The site on this chemotaxis protein from Clostridia posed a problem of mixed chemistry. Its largely helical surface set nonpolar side chains among acidic, basic and polar ones, and covering such a surface means balancing the gain from burying hydrocarbon against the cost of stripping water from polar groups.

Target sequence: MNVEDRKFLDRINKYAEKVLGDIDPQKTPVSLQLEKLKPEMERIAGETGEALDDIFIRYMDLASEAGAEAERKLKEELGPDLDLDLGGE

Starting minibinder, 82 residues: SSMERYRRNFIELFKLLQEELKQYPDPAKVPASEAEAIIEELAKRYPELADVARKFIIFMKDSALTAQDYIEASDVMLEILQ

The predicted pose of the binder on its target:
Amino acid sequence: MNVEDRKFLDRINKYAEKVLGDIDPQKTPVSLQLEKLKPEMERIAGETGEALDDIFIRYMDLASEAGAEAERKLKEELGPDLDLDLGGE
Amino acid sequence: SSMERYRRNFIELFKLLQEELKQYPDPAKVPASEAEAIIEELAKRYPELADVARKFIIFMKDSALTAQDYIEASDVMLEILQ
């Protein structure tokens, strides 16, 4: 993920924290979360001259990349090859 | 350029997925893992959809509890992608 992609994702994530900060994402439908994020994506579209659907696709692509990276790191830390007996002492 | 391909493939994936998930009498009682399995089967049947299918599962996995969540999210996404 390059610098421009990270700035884009960070902008939407900061907006998400602002508009969804009082809502547990695991108890809030993805459909509602998307509706709450739509205004910021519309603002980005207006600033760049891009269409909203292109901004949304870019967001989906980058968010899924970030999610895949986080899951991969977790599996590496908690996988069957991890020896947990070493950590307690 | 790759954006238009993703747009077309997402739209096709969501339509096929909704056709499958709406066959359940009560999708709100169907675990998200069954919706994920259906998406994986669609990706096998339609290899051109495999990349968008993977992205959609990753996007949904931390928040979706049921097949109904997949239906409702894909409805909003289709509205945006029109």
């Amino acid at each position: 993920m390059n610098v421009e992609d990270r700035k884009f994702l960070d902008r939407i994530n900061k907006y998400a924290e602002k508009v969804l900060g009082d809502i547990d994402p695991q108890k809030t439908p993805v459909s509602l979360q998307l509706e709450k994020l739509k205004p910021e994506m519309e603002r980005i579209a207006g600033e760049t001259g891009e269409a909203l659907d292109d901004i949304f696709i870019r967001y989906m692509d980058l968010a899924s990349e970030a999610g895949a990276e986080a899951e991969r790191k977790l599996k590496e830390e908690l996988g069957p090859d991890l020896d947990l007996d070493l950590g307690g002492e | 350029s790759s954006m238009e391909r993703y747009r077309r493939n997402f739209i096709e994936l969501f339509k096929l997925l909704q056709e499958e998930l709406k066959q359940y009498p009560d999708p709100a009682k169907v675990p998200a893992s069954e919706a994920e399995a259906i998406i994986e089967e669609l990706a096998k049947r339609y290899p051109e959809l495999a990349d968008v299918a993977r992205k959609f599962i990753i996007f949904m996995k931390d928040s979706a509890l049921t097949a109904q969540d997949y239906i409702e999210a894909s409805d909003v996404m289709l509205e945006i992608l029109q």

All structures and binding effects described here were computed, not measured. Each variant was built on the template, meaning the best design so far, and compared with it.

## Variant 1: L81->V

In predicted binding, L81->V made the binder inferior to the template. Leucine, in the binder's helix 4, had rested against target F56 and I57. The shorter valine touched target D53 and I57 instead, probably a poor trade of an aromatic neighbour for a charged one. Leucine stayed.

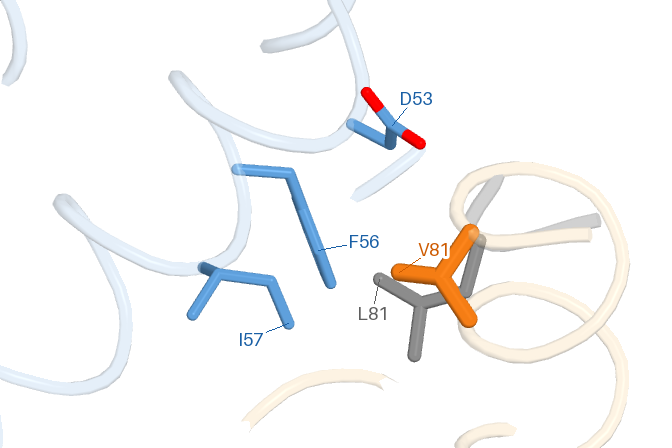
L81->V beside target D53, F56 and I57, with the old side chain in gray, the new one in orange and target residues in blue. Only one of the repeated predictions is pictured each time, with dashes for its possible hydrogen bonds; the description keeps to bonds found in a majority of the models.

## Variant 2: V76->N

With V76->N, modelled affinity worsened. Valine on helix 4 had covered target S31, L34 and E35, whereas asparagine reached only S31. Binder S63 gained a hydrogen bond to target Q33, but this apparently did not repay the lost nonpolar contact, and the edit was dropped.

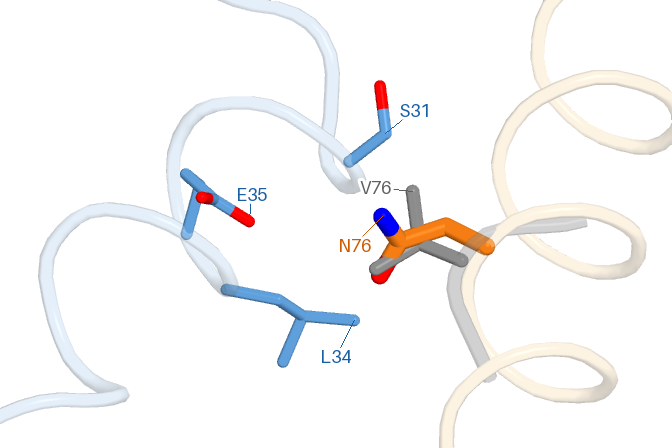
V76->N with target S31, L34 and E35.

## Variant 3: A73->Q

A73->Q gave a far worse predicted binder. Alanine's methyl group, on helix 4, had sat against target V30. The variant could not be placed reliably on the target, so there were no new contacts to read, though a long polar side chain may simply not have fitted. Alanine was retained.

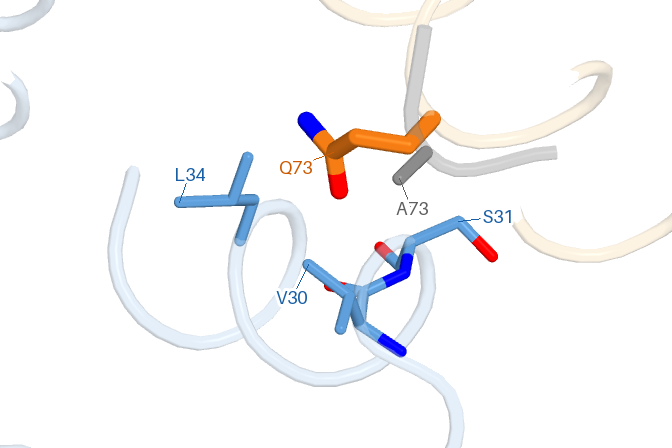
A73->Q with target V30, S31 and L34.

## Variant 4: Y6->S

For Y6->S, computed binding moved in neither direction. Tyrosine on helix 1 had leaned on target I57, which serine only grazed. The ring therefore seemed to contribute little overall, but without a gain the template was unchanged.

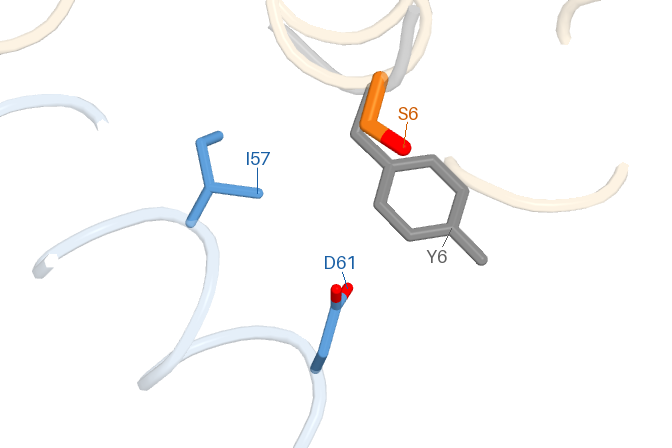
Y6->S with target I57 and D61.

## Variant 5: A73->L

Here A73->L lowered predicted binding. Leucine reached beyond target V30 to S31 and L34, and a few contacts formed elsewhere. However, binder F59 and V76 both lost target L34, and binder I80 lost target L52. Since polar and nonpolar replacements had both fared badly, size was the likely trouble, and alanine stayed.

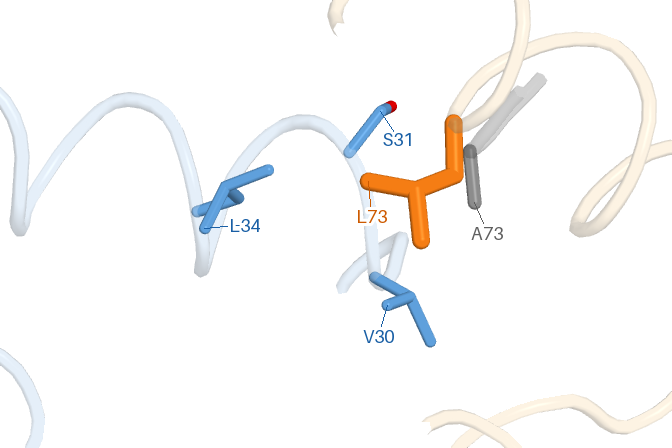
A73->L with target V30, S31 and L34.

## Variant 6: F59->Y

F59->Y was marked as probably a far better binder in the predictions. On helix 3, the new ring kept all of phenylalanine's partners, target V30, L34, Y59, M60 and A63, and added a hydrogen bond to the target's own Y59. Binder S63 also gained a hydrogen bond to target Q33.

A hydroxyl is costly to bury unless it finds a partner. This one found a partner without sacrificing the ring's packing, which plausibly explained the gain. The variant became the template.

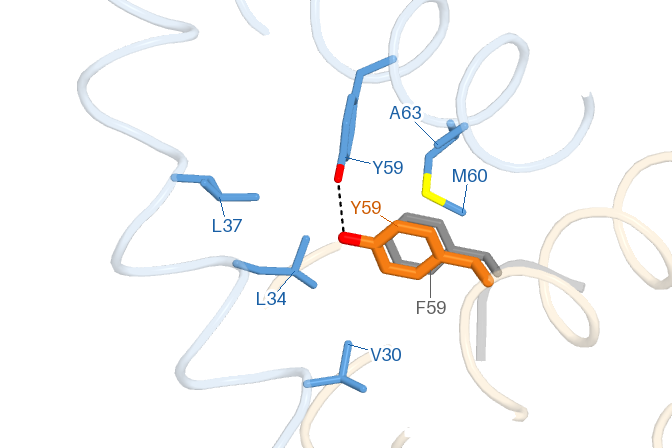
Binder F59->Y with target V30, L34, L37, Y59, M60 and A63.

## Variant 7: D62->P

In expected binding, D62->P left the binder on par with the template. This loop aspartate had only brushed target Q26, and proline brushed target P25 as well. Elsewhere, new packing on target I57 and M60 may have offset the loss of binder K61's salt bridge to target E71 and of binder L81's contact with target F56. The variant was set aside.

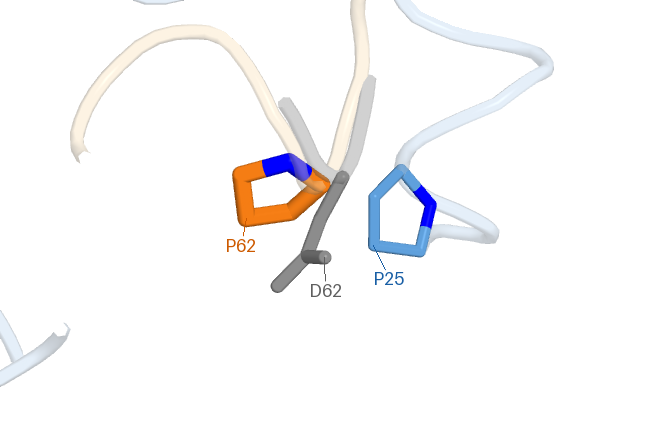
D62->P with target P25.

## Variant 8: I80->L

With I80->L, predicted affinity was maintained. Isoleucine on helix 4 had nestled against target K38, L52 and F56, and leucine kept these while adding target M41. The patch seemed to accept either isomer, and the extra contact brought no evident benefit. Isoleucine remained.

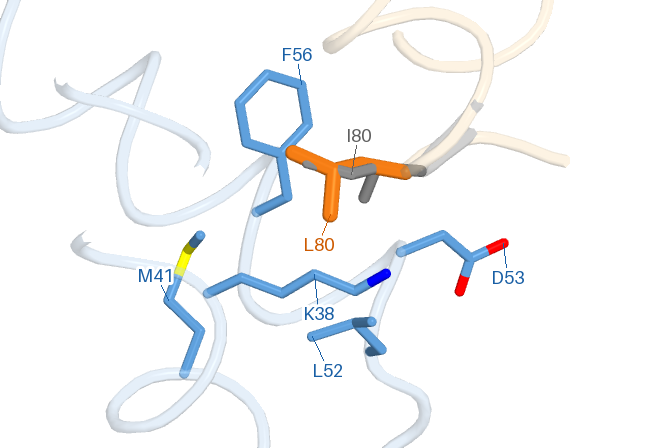
I80->L with target K38, M41, L52, D53 and F56.

## Variant 9: M3->R

M3->R brought no real change in modelled binding. Methionine on helix 1 had lain against target D54 and I57. Arginine instead formed a salt bridge with target E50 but also approached the positive charge of target R58, so gains and penalties may have cancelled. The template kept methionine.

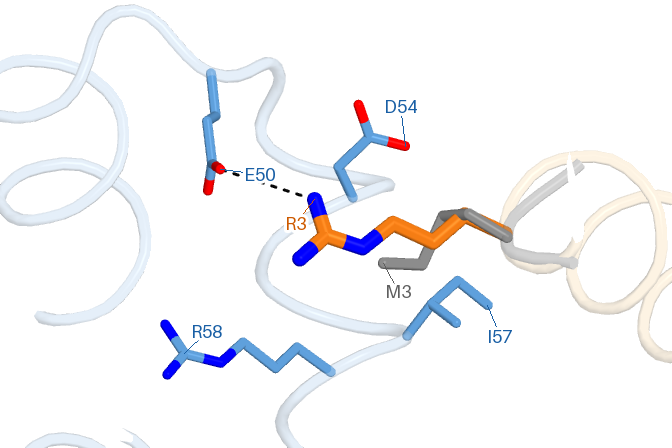
M3->R with target E50, D54, I57 and R58.

## Variant 10: I58->H

For I58->H, predicted binding moved downward. Isoleucine on helix 3 had covered target S64 and G67, while histidine touched only S64. Binder S63 also lost its hydrogen bonds to target Q33 and the backbone of target P25. Small residues leave a shallow surface on a helix, which a branched aliphatic group probably fitted better than a flat polar ring. The edit was discarded.

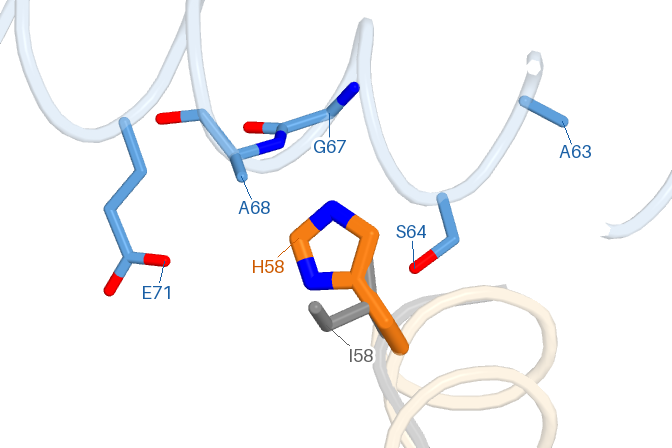
I58->H with target A63, S64, G67, A68 and E71.

## Variant 11: M60->F

Here the binder edit M60->F sharply lowered computed binding. Methionine on helix 3 had touched target V30, and phenylalanine reached target L34 too. Binder F10 gained target I57 but lost target M60, binder R7 lost target I57, and binder Y59 lost target V30. The rigid ring may have displaced neighbours that flexible methionine could accommodate, so methionine stayed.

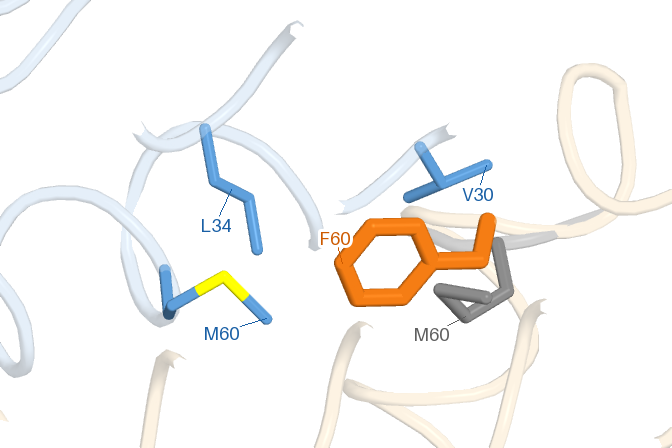
Binder M60->F with target V30, L34 and M60.

## Variant 12: Y59->A

The binder edit Y59->A was predicted to give a far worse binder. Tyrosine had spanned target V30, L34, Y59, M60 and A63, and with alanine no dependable model of the complex emerged. Presumably a methyl group could replace neither the ring's packing nor its hydrogen bond. Tyrosine was kept.

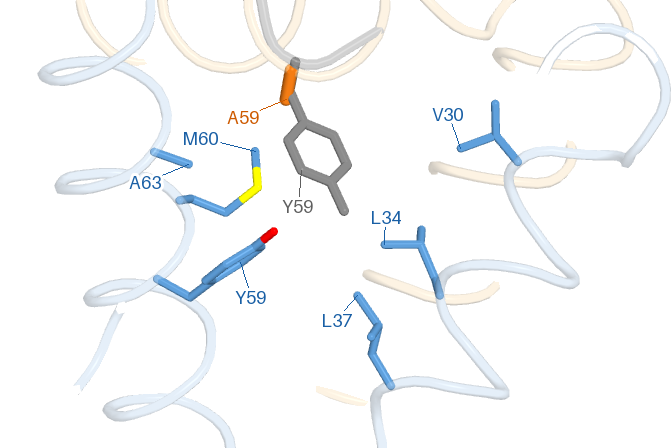
Binder Y59->A with target V30, L34, L37, Y59, M60 and A63.

## Variant 13: K61->A + L81->F

In predicted binding, K61->A + L81->F made the binder far inferior to the template. Alanine on helix 3 gave up lysine's salt bridge to target E71 and made no lasting contact. Phenylalanine at binder position 81, like valine earlier, kept target I57 but exchanged F56 for D53. Neither edit was tested alone, so the blame could not be divided, and both were dropped.

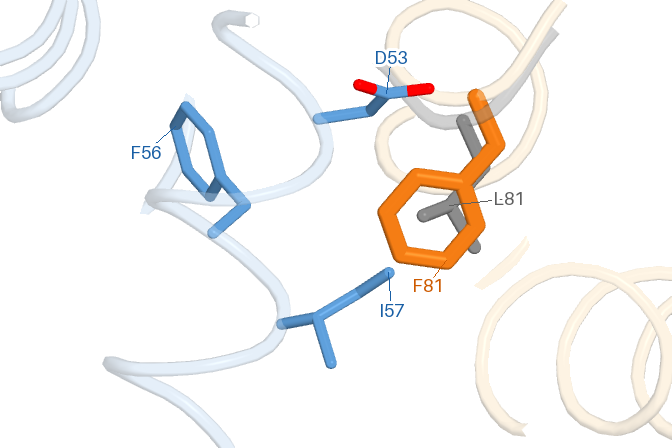
L81->F with target D53, F56 and I57.

## Variant 14: Y6->A

With Y6->A, modelled affinity improved. Alanine only skimmed target I57, where tyrosine had packed. Serine had done the same without benefit on an earlier template, so the contacts did not explain the gain. Alanine's stronger preference for helices may have steadied helix 1. This variant became the template.

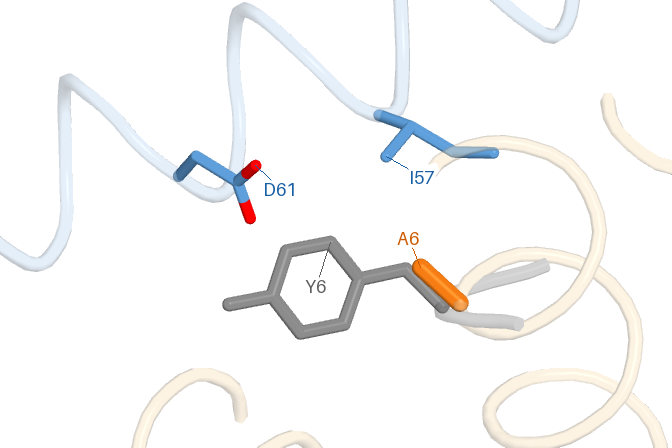
Y6->A with target I57 and D61.

## Variant 15: Y59->Q

Y59->Q on the binder gave weaker predicted binding. Of tyrosine's partners, glutamine kept only target M60, and binder I58 also lost target G67. Although an amide can form hydrogen bonds, it made none to target Y59, suggesting that the ring both filled the space and positioned the polar group. Tyrosine stayed.

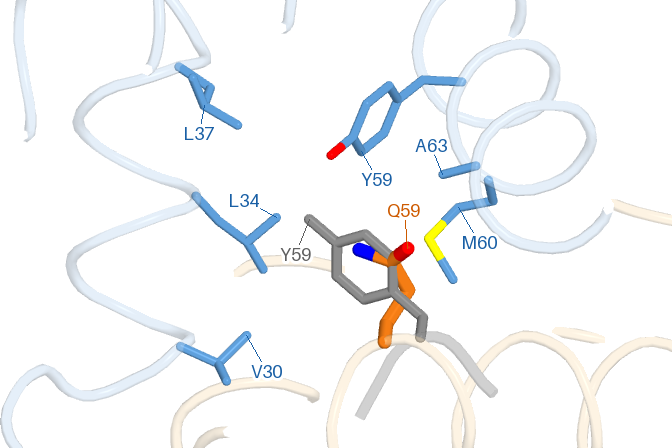
Binder Y59->Q with target V30, L34, L37, Y59, M60 and A63.

## Variant 16: F10->Y + D62->P

For F10->Y + D62->P, computed binding moved upward. Tyrosine on helix 1 rested on target M60, just as phenylalanine had. Proline lightly touched target P25 in addition to Q26, and binder K61 again lost its salt bridge to target E71.

These contacts offered no clear reason for the gain. Proline alone had been neutral, which hinted at a role for tyrosine, but that was on a different template and the credit remained with the pair. Both edits entered the template.

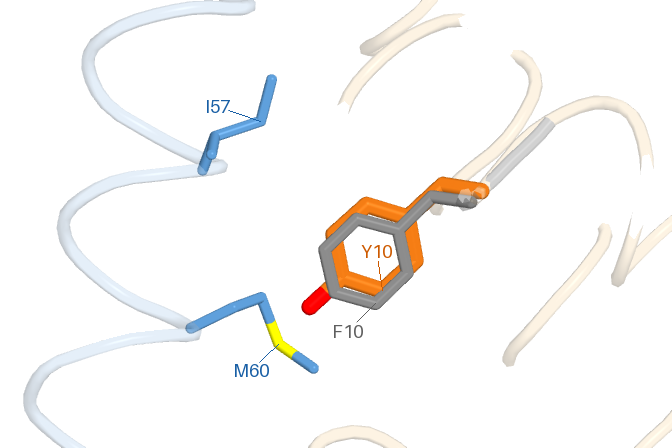
F10->Y with target I57 and M60.

## Variant 17: I58->L + P62->V

Here I58->L + P62->V lowered expected binding. Leucine kept target S64 and A68 but lost G67, as histidine had, while valine in the loop grazed only target Q26 and no longer P25. A poorer fit over the glycine, a looser loop or both could have been responsible. Neither edit was kept.

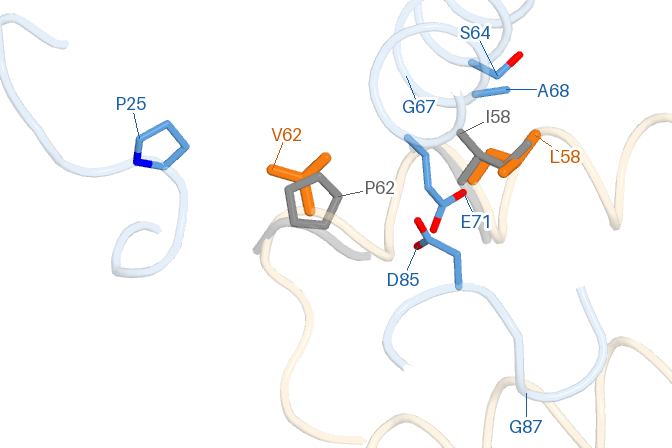
I58->L + P62->V with target residues including P25, S64, G67, A68 and E71.

## Variant 18: L65->S

L65->S was marked as probably neutral for predicted binding. This loop leucine had lain against target Q26, whereas serine made no consistent contact. Packing against that polar side chain was apparently worth little, and the template stood.

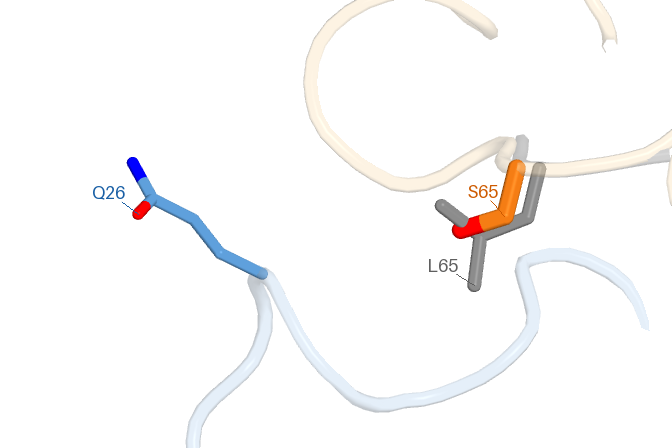
L65->S with target Q26.

## The resulting design

The best design was variant 16, carrying Y6->A + F10->Y + F59->Y + D62->P. It was predicted to bind far better than the start, and its interface was modelled with confidence.

Final sequence: SSMERARRNYIELFKLLQEELKQYPDPAKVPASEAEAIIEELAKRYPELADVARKFIIYMKPSALTAQDYIEASDVMLEILQ

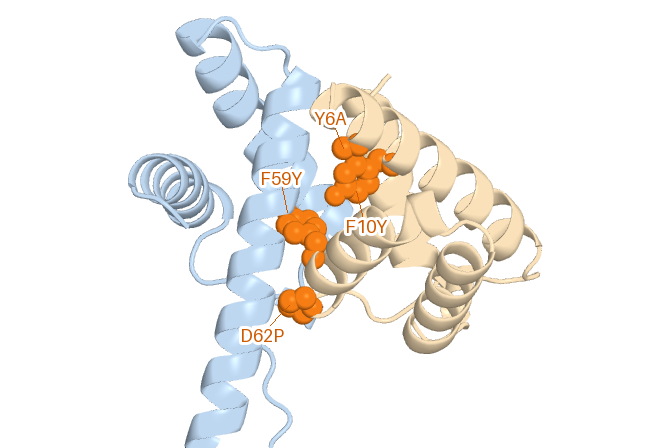
The whole final complex, with the target in pale blue, the binder in pale orange and the side chains that differ from the start as orange spheres.

## What this target wanted

Above all, the predictions favored tyrosine at binder position 59, with its ring among target V30, L34, M60 and A63 and a hydrogen bond to target Y59. Beside it on helix 3, they preferred isoleucine at 58 over target G67 and flexible methionine at 60 against target V30. On the binder's helix 4, they favored small alanine at 73, nonpolar valine at 76, isoleucine or leucine at 80, and leucine at 81 reaching target F56.

Elsewhere on the binder, alanine was preferred at 6, and tyrosine at 10 together with proline at 62, while positions 3 and 65 tolerated the polar replacements tried. The predictions argued against adding bulk at binder positions 60 or 73, placing polar side chains at 58 or 76, and removing the ring at 59.